Designing a minibinder against TrmO from Kosmotoga

A tyrosine on one of the target's strands, able both to pack with its ring and to hydrogen bond with its hydroxyl, sits in a site of strands and neighbouring loops. The target is the tRNA methyltransferase TrmO from Kosmotoga sp., possibly just one domain of it, and the binder is a helical protein of 79 residues.

Target sequence: MKFEIRPIGIVYSPFKEKSSAPPQVRYSLQAKATVEIYPDYIEGINDLERFEHIIILSYLHRSNGYSLMTVPRTDSIKRGLFSTRSPNRPNPVALSVTKLIEINNNILYIQGIDLIDGTPIIDIKPYIKEIECI

Starting binder: GDDDDDDAEIAALAAAVREILELYEENGGELTDEQLDALRKKLLPSMDYRDDPALSALIKSVAAVIARVQTRRYERRRQ

Structure prediction before any mutation:
């Protein structure tokens, strides 16, 4: 079974190449970026400004290949891929929780993102602490 | 000090953004890919000063221009 996923927007960030990206999520907490939502999906961001934080699902379009056993950045031994947050996956989908600073027209101003410039966005969800934190 | 440096940067960002917005108007609501990318590149540093009333207004104008250009390009691809 195969299914299609369509991008709904694109990230513009200061991180142009892998060497520009911060090595850890906590260093990206200050990084600001914009997300432009494509015209067909603009109505879908209505009322999103109610939330201080949002979840961004993106496709890591520069990821190439994967191994089901890999060495994660925070460890020195091979682990099963799905017990890691390695970007090289069968479906290289990234989950980012970002601060939503402001929305103007089809542009979201966000903070706390480590995505490379040009990364396509496939979905957005509100971050709801009572749902997301166990 | 730091306030004087911020004022200079705010003025420079505002001037650069206004120049592109003037081209947008002169070109009948069109921008080249290069001009659109330049506008985007000024938008991010302007976010550091989004509380400044002059840049706040320009940021909103930039967002509206980007939206209009993107909508026009999207509609052309569908034709």
């Amino acid at each position: 079974m195969k299914f299609e996923i369509r991008p709904i927007g694109i990230v513009y960030s200061p991180f142009k190449e892998k060497s520009s990206a911060p090595p850890q999520v906590r260093y990206s907490l200050q990084a600001k970026a914009t997300v432009e939502i494509y015209p067909d999906y603009i109505e879908g961001i209505n009322d999103l400004e109610r939330f201080e934080h949002i979840i961004i699902l993106s496709y890591l379009h520069r990821s190439n290949g994967y191994s089901l056993m890999t060495v994660p950045r925070t460890d020195s031994i091979k682990r099963g891929l799905f017990s890691t947050r390695s970007p090289n996956r069968p479906n290289p989908v990234a989950l980012s929780v970002t601060k939503l600073i402001e929305i103007n027209n089809n542009i979201l101003y966000i903070q706390g993102i480590d995505l490379i410039d040009g990364t396509p966005i496939i979905d957005i969800k509100p971050y709801i602490k009572e749902i997301e934190c166990i | 000090g730091d306030d004087d440096d911020d004022d200079a940067e705010i003025a420079a960002l505002a001037a650069a953004v206004r120049e592109i917005l003037e081209l947008y108007e002169e070109n009948g609501g069109e921008l080249t890919d290069e001009q659109l990318d330049a506008l985007r590149k000024k938008l991010l540093p302007s976010m550091d000063y989004r509380d400044d009333p002059a840049l706040s207004a320009l940021i909103k104008s930039v967002a509206a221009v980007i939206a209009r250009v993107q909508t026009r390009r999207y509609e052309r691809r569908r034709q």

Nothing here is measured: the structures are computed, and the effect of each change is inferred from how well the modelled interface holds up.

That tyrosine is target Y109. The binder's helix 2 lies across it and the strand residues Y12, A33 and I107, while helix 3 runs past target N104 toward P39 and D40. Mutations are always in the binder, and each candidate is made from the baseline, the best design so far.

1. Q: Binder I59 and K60, in helix 3, only graze the target, the first at N104 and Y109, the second at E102, N104 and N105. What does I59→F/K60→H do?
A: It is predicted to bind far worse and is dropped. No reliable bound arrangement emerges. The two rings may be awkward to fit here, but there are no contacts to confirm it.

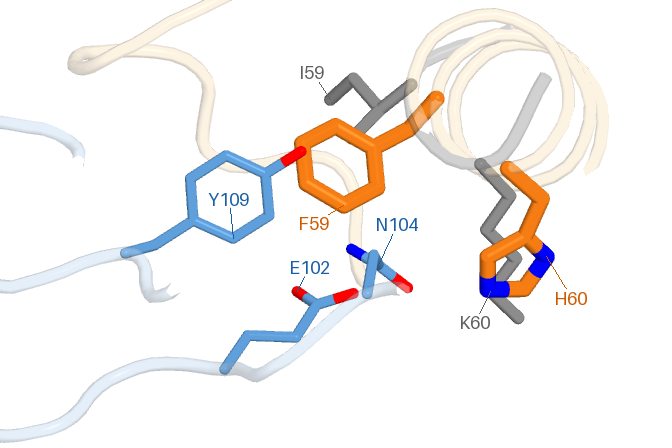
K60→H and I59→F overlaid on the baseline pose near target E102, N104 and Y109, with old side chains gray, new ones orange and target residues blue. Throughout, dashed lines are the polar contacts of just the one model drawn; only those that persist from model to model count as bonds in the text.

2. Q: In helix 2, binder M47 rests on target Y109, and in helix 3, A63 rests on target N104. How does M47→H/A63→L fare?
A: The pair is predicted to diminish binding sharply, leaving the placement uncertain. Histidine is more polar than methionine and leucine much larger than alanine, so either could be responsible.

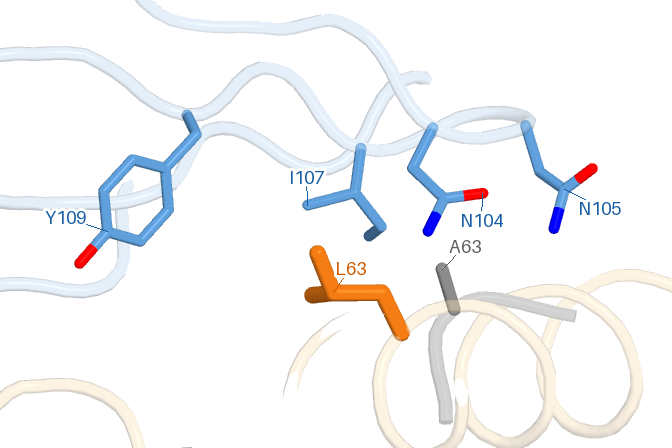
A63→L beside target N104, N105, I107 and Y109.

3. Q: Binder L43, in helix 2, lies against target I107 and Y109, while K60 skims the target's surface. What follows from L43→H/K60→R?
A: This candidate is predicted to bind far worse, with no dependable pose. Arginine preserves the charge at 60, so suspicion falls on the polar ring placed against a hydrophobic patch.

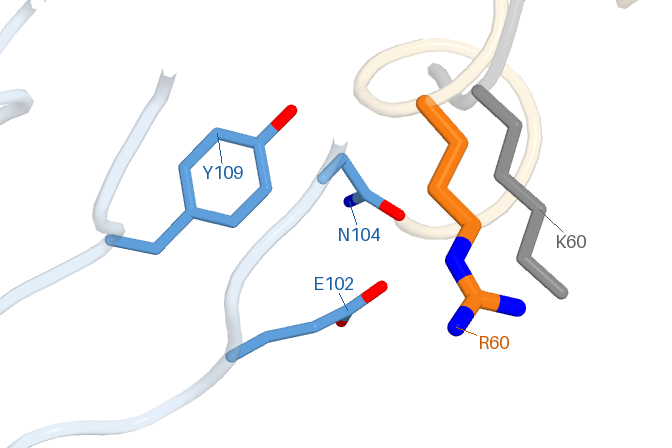
K60→R overlaid on the baseline pose near target E102, N104 and Y109.

4. Q: What about L43→V/A63→E, which shortens the binder residue on target I107 and Y109 and charges the one on target N104?
A: The combination is predicted to be harmful, so the baseline stands. V43 keeps target Y109 but loses I107. E63 touches both and hydrogen bonds to target N104 and Y109. The cost of partly burying a charge may outweigh those bonds.

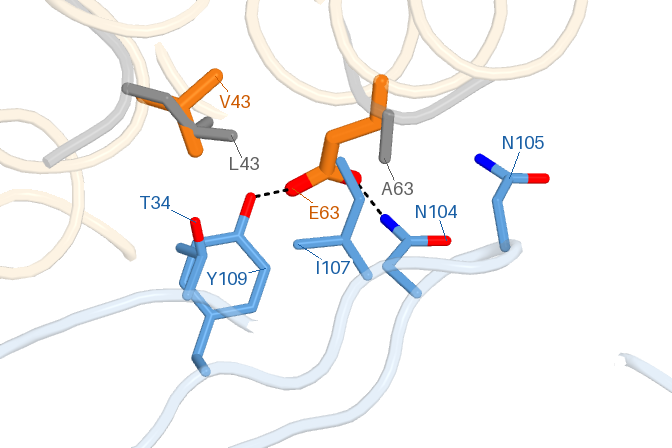
A63→E and L43→V with target T34, N104, N105, I107 and Y109.

5. Q: Along helix 3, I59 is marginal, A67 brushes target N105 and N106, and Y74 packs against target P39 and D40, hydrogen bonding to the latter. What comes of I59→V/A67→I/Y74→E?
A: Binding is predicted to be much worse, and the binder has no well-defined position. Glutamate at 74 removes a ring and would face an aspartate, a plausible source of repulsion, though the other mutations may contribute.

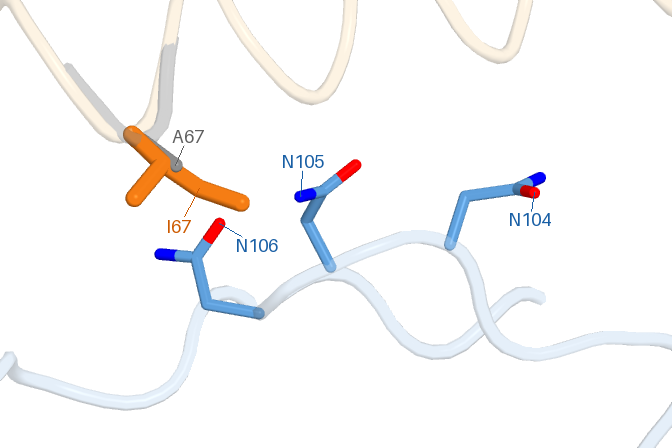
A67→I overlaid on the baseline pose beside target N104, N105 and N106.

6. Q: Binder R50, in the loop after helix 2, hardly reaches target I101 and E102. A67 brushes target N105 and N106, and Q70 hydrogen bonds to target E36. How does R50→K/A67→I/Q70→E compare?
A: It is predicted to be very harmful, again without a trustworthy pose. E70 would put one acid beside another. The branched isoleucine at 67 is also suspect, being shared with candidate 5.

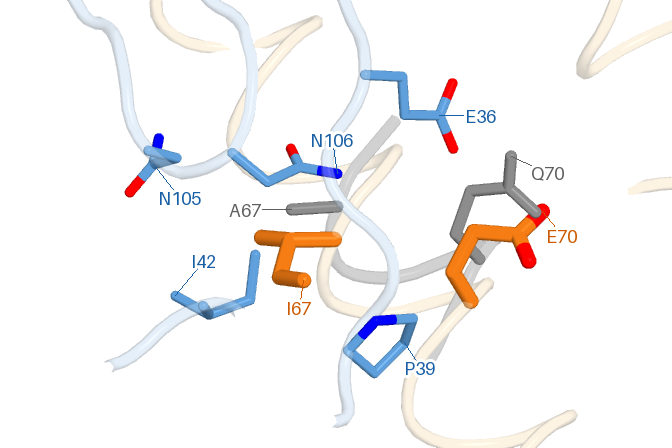
A67→I and Q70→E with target E36, P39, I42, N105 and N106.

7. Q: Binder L44, in helix 2, covers target S13 and A33, with M47 on target Y109 and A63 on target N104. What is the effect of L44→A/M47→I/A63→R?
A: The three are predicted to diminish binding greatly, and no convincing complex forms. Helix 2 probably loses reach just as helix 3 acquires a bulky charge.

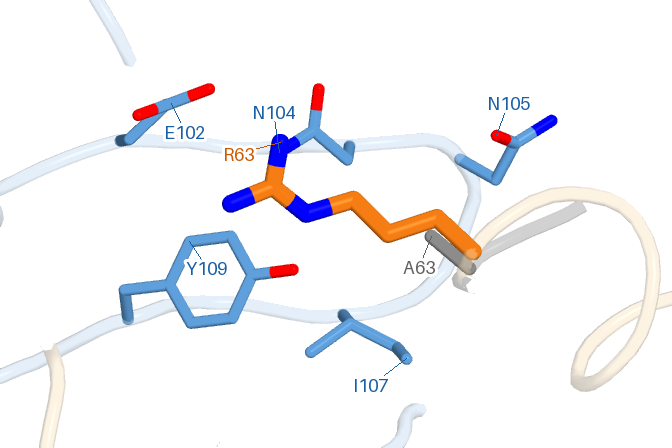
A63→R overlaid on the baseline pose near target E102, N104, N105, I107 and Y109.

8. Q: Binder P45, in helix 2, has no lasting target contact. R50 and A67 have only faint ones, with target I101 and E102 and with N105 and N106, respectively. What does P45→A/R50→M/A67→Q do?
A: It is predicted to bind far better, and all three mutations enter the baseline. M50 settles on target E102 and Y109. Q67 reaches target I42, N105 and N106, hydrogen bonding to N105 and the backbone of N106, so its long, flexible side chain seems to suit this loop. A45 still makes no steady contact, but removing proline may regularize helix 2, where L44 and M47 gain contacts. The credit cannot be divided.

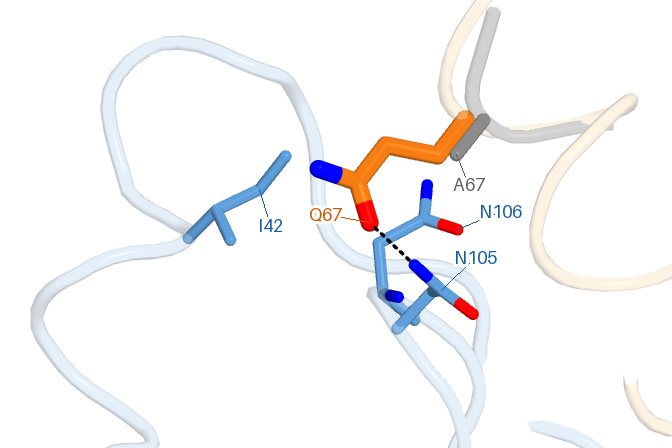
A67→Q beside target I42, N105 and N106.

9. Q: In this baseline, binder L43 sits on target I107, and K60 still skims target E102, N104 and N105. Where does L43→E/K60→A lead?
A: It is predicted to bind worse and is set aside. E43 packs against and hydrogen bonds to target Y109, but it leaves I107 and approaches the like-charged E36. Repulsion is a likely cost, while A60 remains peripheral.

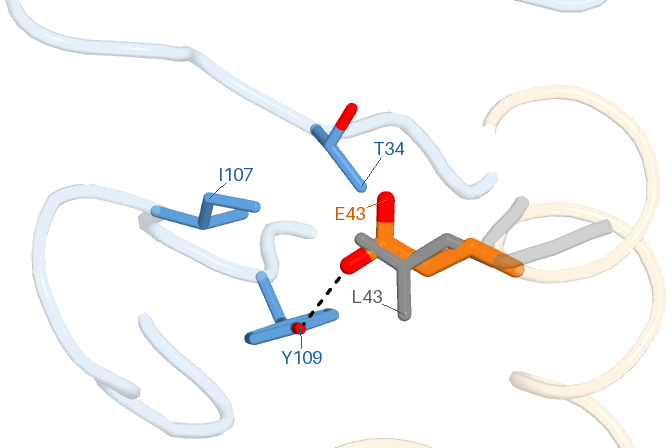
L43→E with target T34, I107 and Y109.

10. Q: Farther along helix 3, T71 just meets target P39, and Y74 holds target P39 and D40. What happens with T71→V/Y74→H?
A: The pair is predicted to boost binding and is carried forward. V71 packs on target P39, whose nonpolar ring plausibly prefers a methyl to threonine's hydroxyl. H74 preserves the packing and the hydrogen bond to target D40. The gain comes despite Q67 losing its bond to target N105.

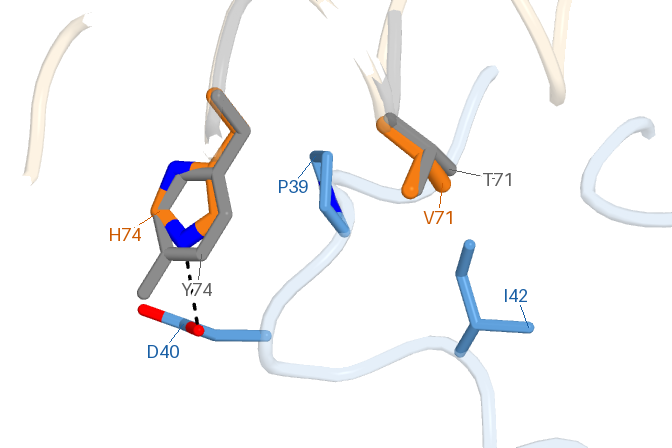
Y74→H and T71→V with target P39, D40 and I42.

11. Q: Binder K41, in helix 2, has no regular partner on the target, whereas Q70 hydrogen bonds to target E36. How does K41→Y/Q70→T turn out?
A: This candidate is predicted to bind better and becomes the baseline. Y41 lies against target Y12 and D117 and hydrogen bonds to D117, using both ring and hydroxyl. T70 gives up the bond to target E36, while binder L43, L44 and I66 pick up target Y109, Y12 and I107, respectively. The tyrosine is the likelier cause, though it is not tested alone.

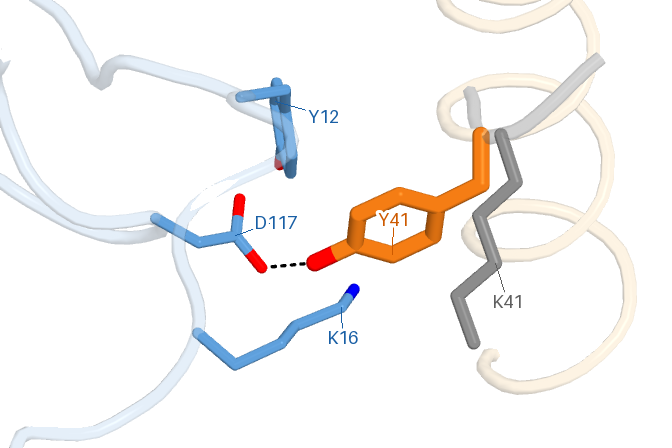
K41→Y with target Y12, K16 and D117.

12. Q: Binder L43 now contacts target I107 and Y109, M50 contacts target E102 and Y109, and Q67 holds target I42, N105 and N106. What does L43→V/M50→R/Q67→M change?
A: It is predicted to be harmless but no improvement, and is not kept. V43 loses target I107. R50 packs on target I101 and forms a salt bridge with E102. M67 retains glutamine's packing without its backbone hydrogen bond, suggesting that reach matters more than polarity there, although gains and losses could be cancelling.

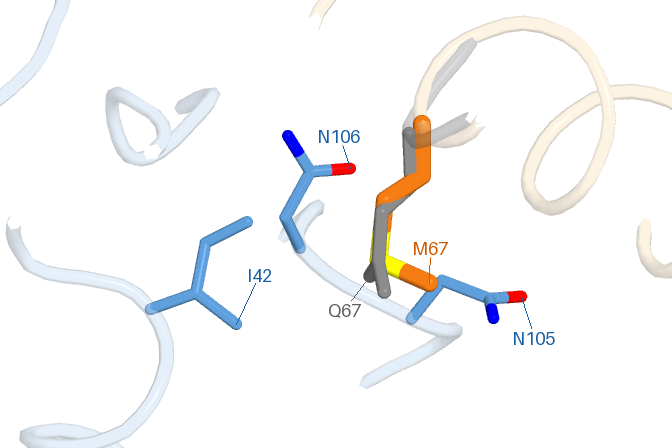
Q67→M beside target I42, N105 and N106.

13. Q: Binder Y41 engages target Y12 and D117, L44 spans target Y12, S13 and A33, and the backbone of A64, in helix 3, hydrogen bonds to target N105. What results from Y41→L/L44→I/A64→I?
A: The set is predicted to be very harmful. L41 merely brushes target K16, I44 loses target A33, and I64 loses the backbone bond. Binder L43, M47 and A63 also shed contacts, so the aliphatic replacements seem to loosen both helices.

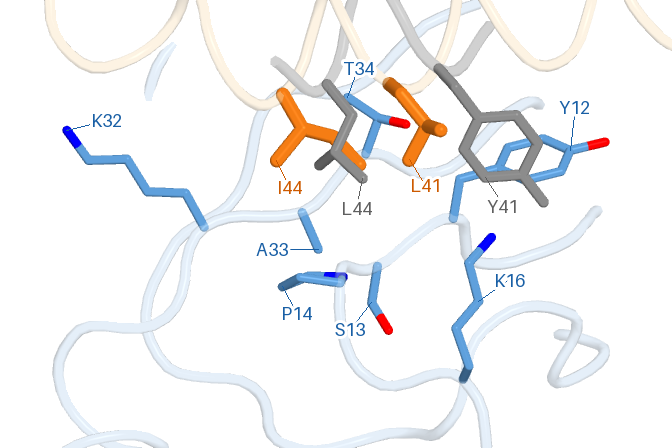
L44→I and Y41→L with target Y12, S13, P14, K16, K32, A33 and T34.

14. Q: In helix 2, R40 packs against and hydrogen bonds to target Y12 and forms a salt bridge with target E36. L44 lies one turn along, on target Y12, S13 and A33. What about R40→Q/L44→N?
A: Binding is predicted to be far worse, with no credible pose. Glutamine cannot make the salt bridge, and asparagine is a poor substitute for leucine's nonpolar surface. Either loss might suffice.

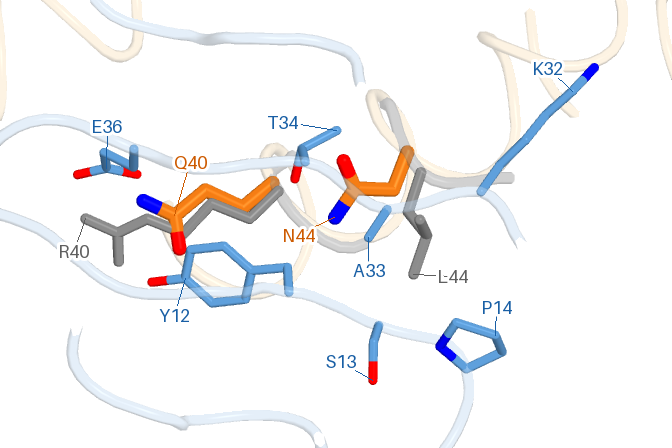
L44→N and R40→Q overlaid on the baseline pose near target Y12, S13, A33 and E36.

15. Q: Next to binder L44 on target Y12, S13 and A33, M47 covers target K32, A33 and Y109. How do two rings, L44→F/M47→F, perform?
A: They are predicted to diminish binding. F44 adds target P14 and T34, and F47 adds target I101 and I110, but binder I59 and I66 lose their hold on target Y109 and I107. Extra bulk on helix 2 may lift helix 3 away.

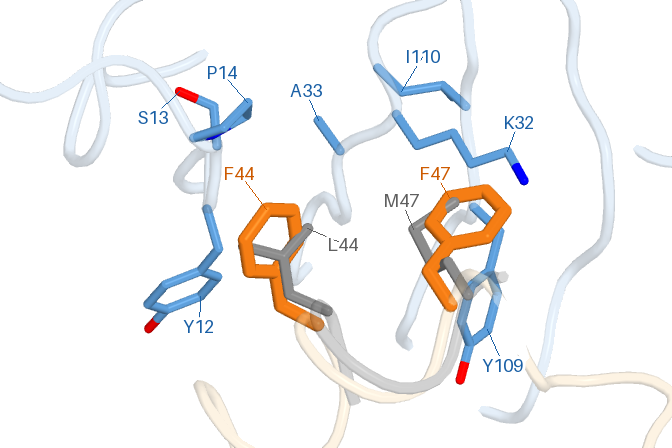
L44→F and M47→F with target Y12, S13, P14, K32, A33, Y109 and I110.

16. Q: Suppose M47 stays, and the same L44 changes along with M50, which rests on target E102 and Y109. What does L44→F/M50→Y do?
A: This candidate is predicted to bind much worse. F44 again adds target P14, and Y50 trades target E102 for I101. Binder A63 and I66 both lose target I107. The repeated loosening of helix 3 points to phenylalanine at 44, without proving it responsible.

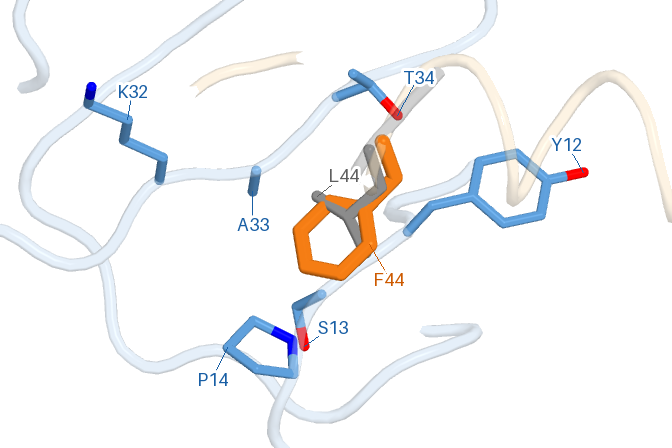
L44→F with target Y12, S13, P14, K32, A33 and T34.

17. Q: What happens when L44→A/Q67→S shrinks the binder residue on target Y12, S13 and A33 together with the one on target I42, N105 and N106?
A: The pair is predicted to diminish binding severely. A44 no longer reaches target A33, and S67 keeps only target N105. The salt bridge from binder D48 to target K32 also disappears. Both side chains appear too short to fill their places.

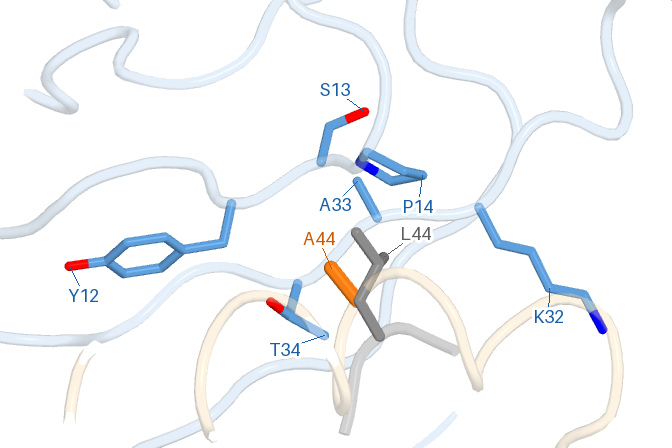
L44→A with target Y12, S13, P14, K32, A33 and T34.

18. Q: Binder D2, in the N-terminal loop, makes no steady target contact, and V71 sits on target P39. What is the effect of D2→S/V71→I?
A: It is predicted to be harmless, with no real gain, and the baseline stays. S2 also finds no partner. I71 extends to target I42, but that extra contact evidently adds little.

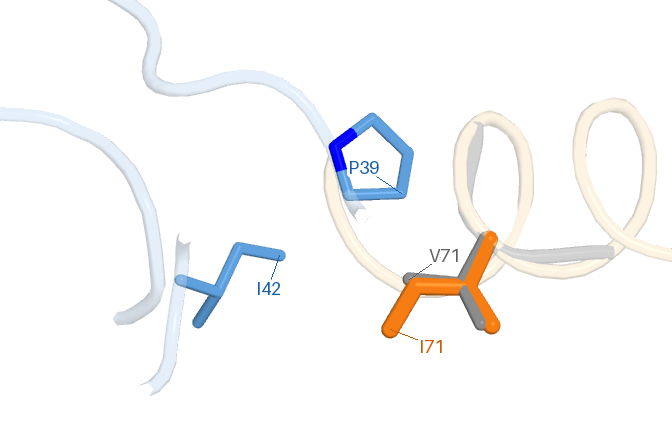
V71→I beside target P39 and I42.

The best design is candidate 11, carrying K41→Y/P45→A/R50→M/A67→Q/Q70→T/T71→V/Y74→H. It is predicted to bind far better than the start, and its interface is modelled with confidence.

Final binder: GDDDDDDAEIAALAAAVREILELYEENGGELTDEQLDALRYKLLASMDYMDDPALSALIKSVAAVIQRVTVRRHERRRQ

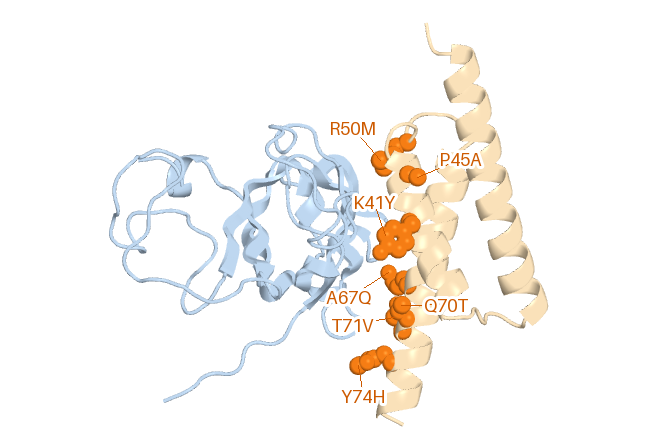
The final complex, with the target pale blue, the binder pale orange and side chains that differ from the start as orange spheres.

What does this target want? Since mutations always come in groups, each preference is an inference. On the binder's helix 2, the predictions favor medium-sized hydrophobic residues at 43, 44 and 47, covering target I107, Y109, Y12 and A33. Valine can pass at 43, but every candidate replacing L44 or M47 is predicted to bind worse. Around this core they favor R40 against target Y12 and E36, Y41 against target Y12 and D117, and D48 paired with target K32. Methionine or arginine can serve at 50.

On helix 3, they favor alanine at 63 and 64, long glutamine or methionine at 67 for the target's N105 and N106 loop, and valine or isoleucine at 71 on target P39. At 74 they favor a ring that can hydrogen bond to target D40. They disfavor acids near target E36 and D40, polar residues in the hydrophobic core, and phenylalanine at 44 or 47, where added contacts come with a looser helix 3.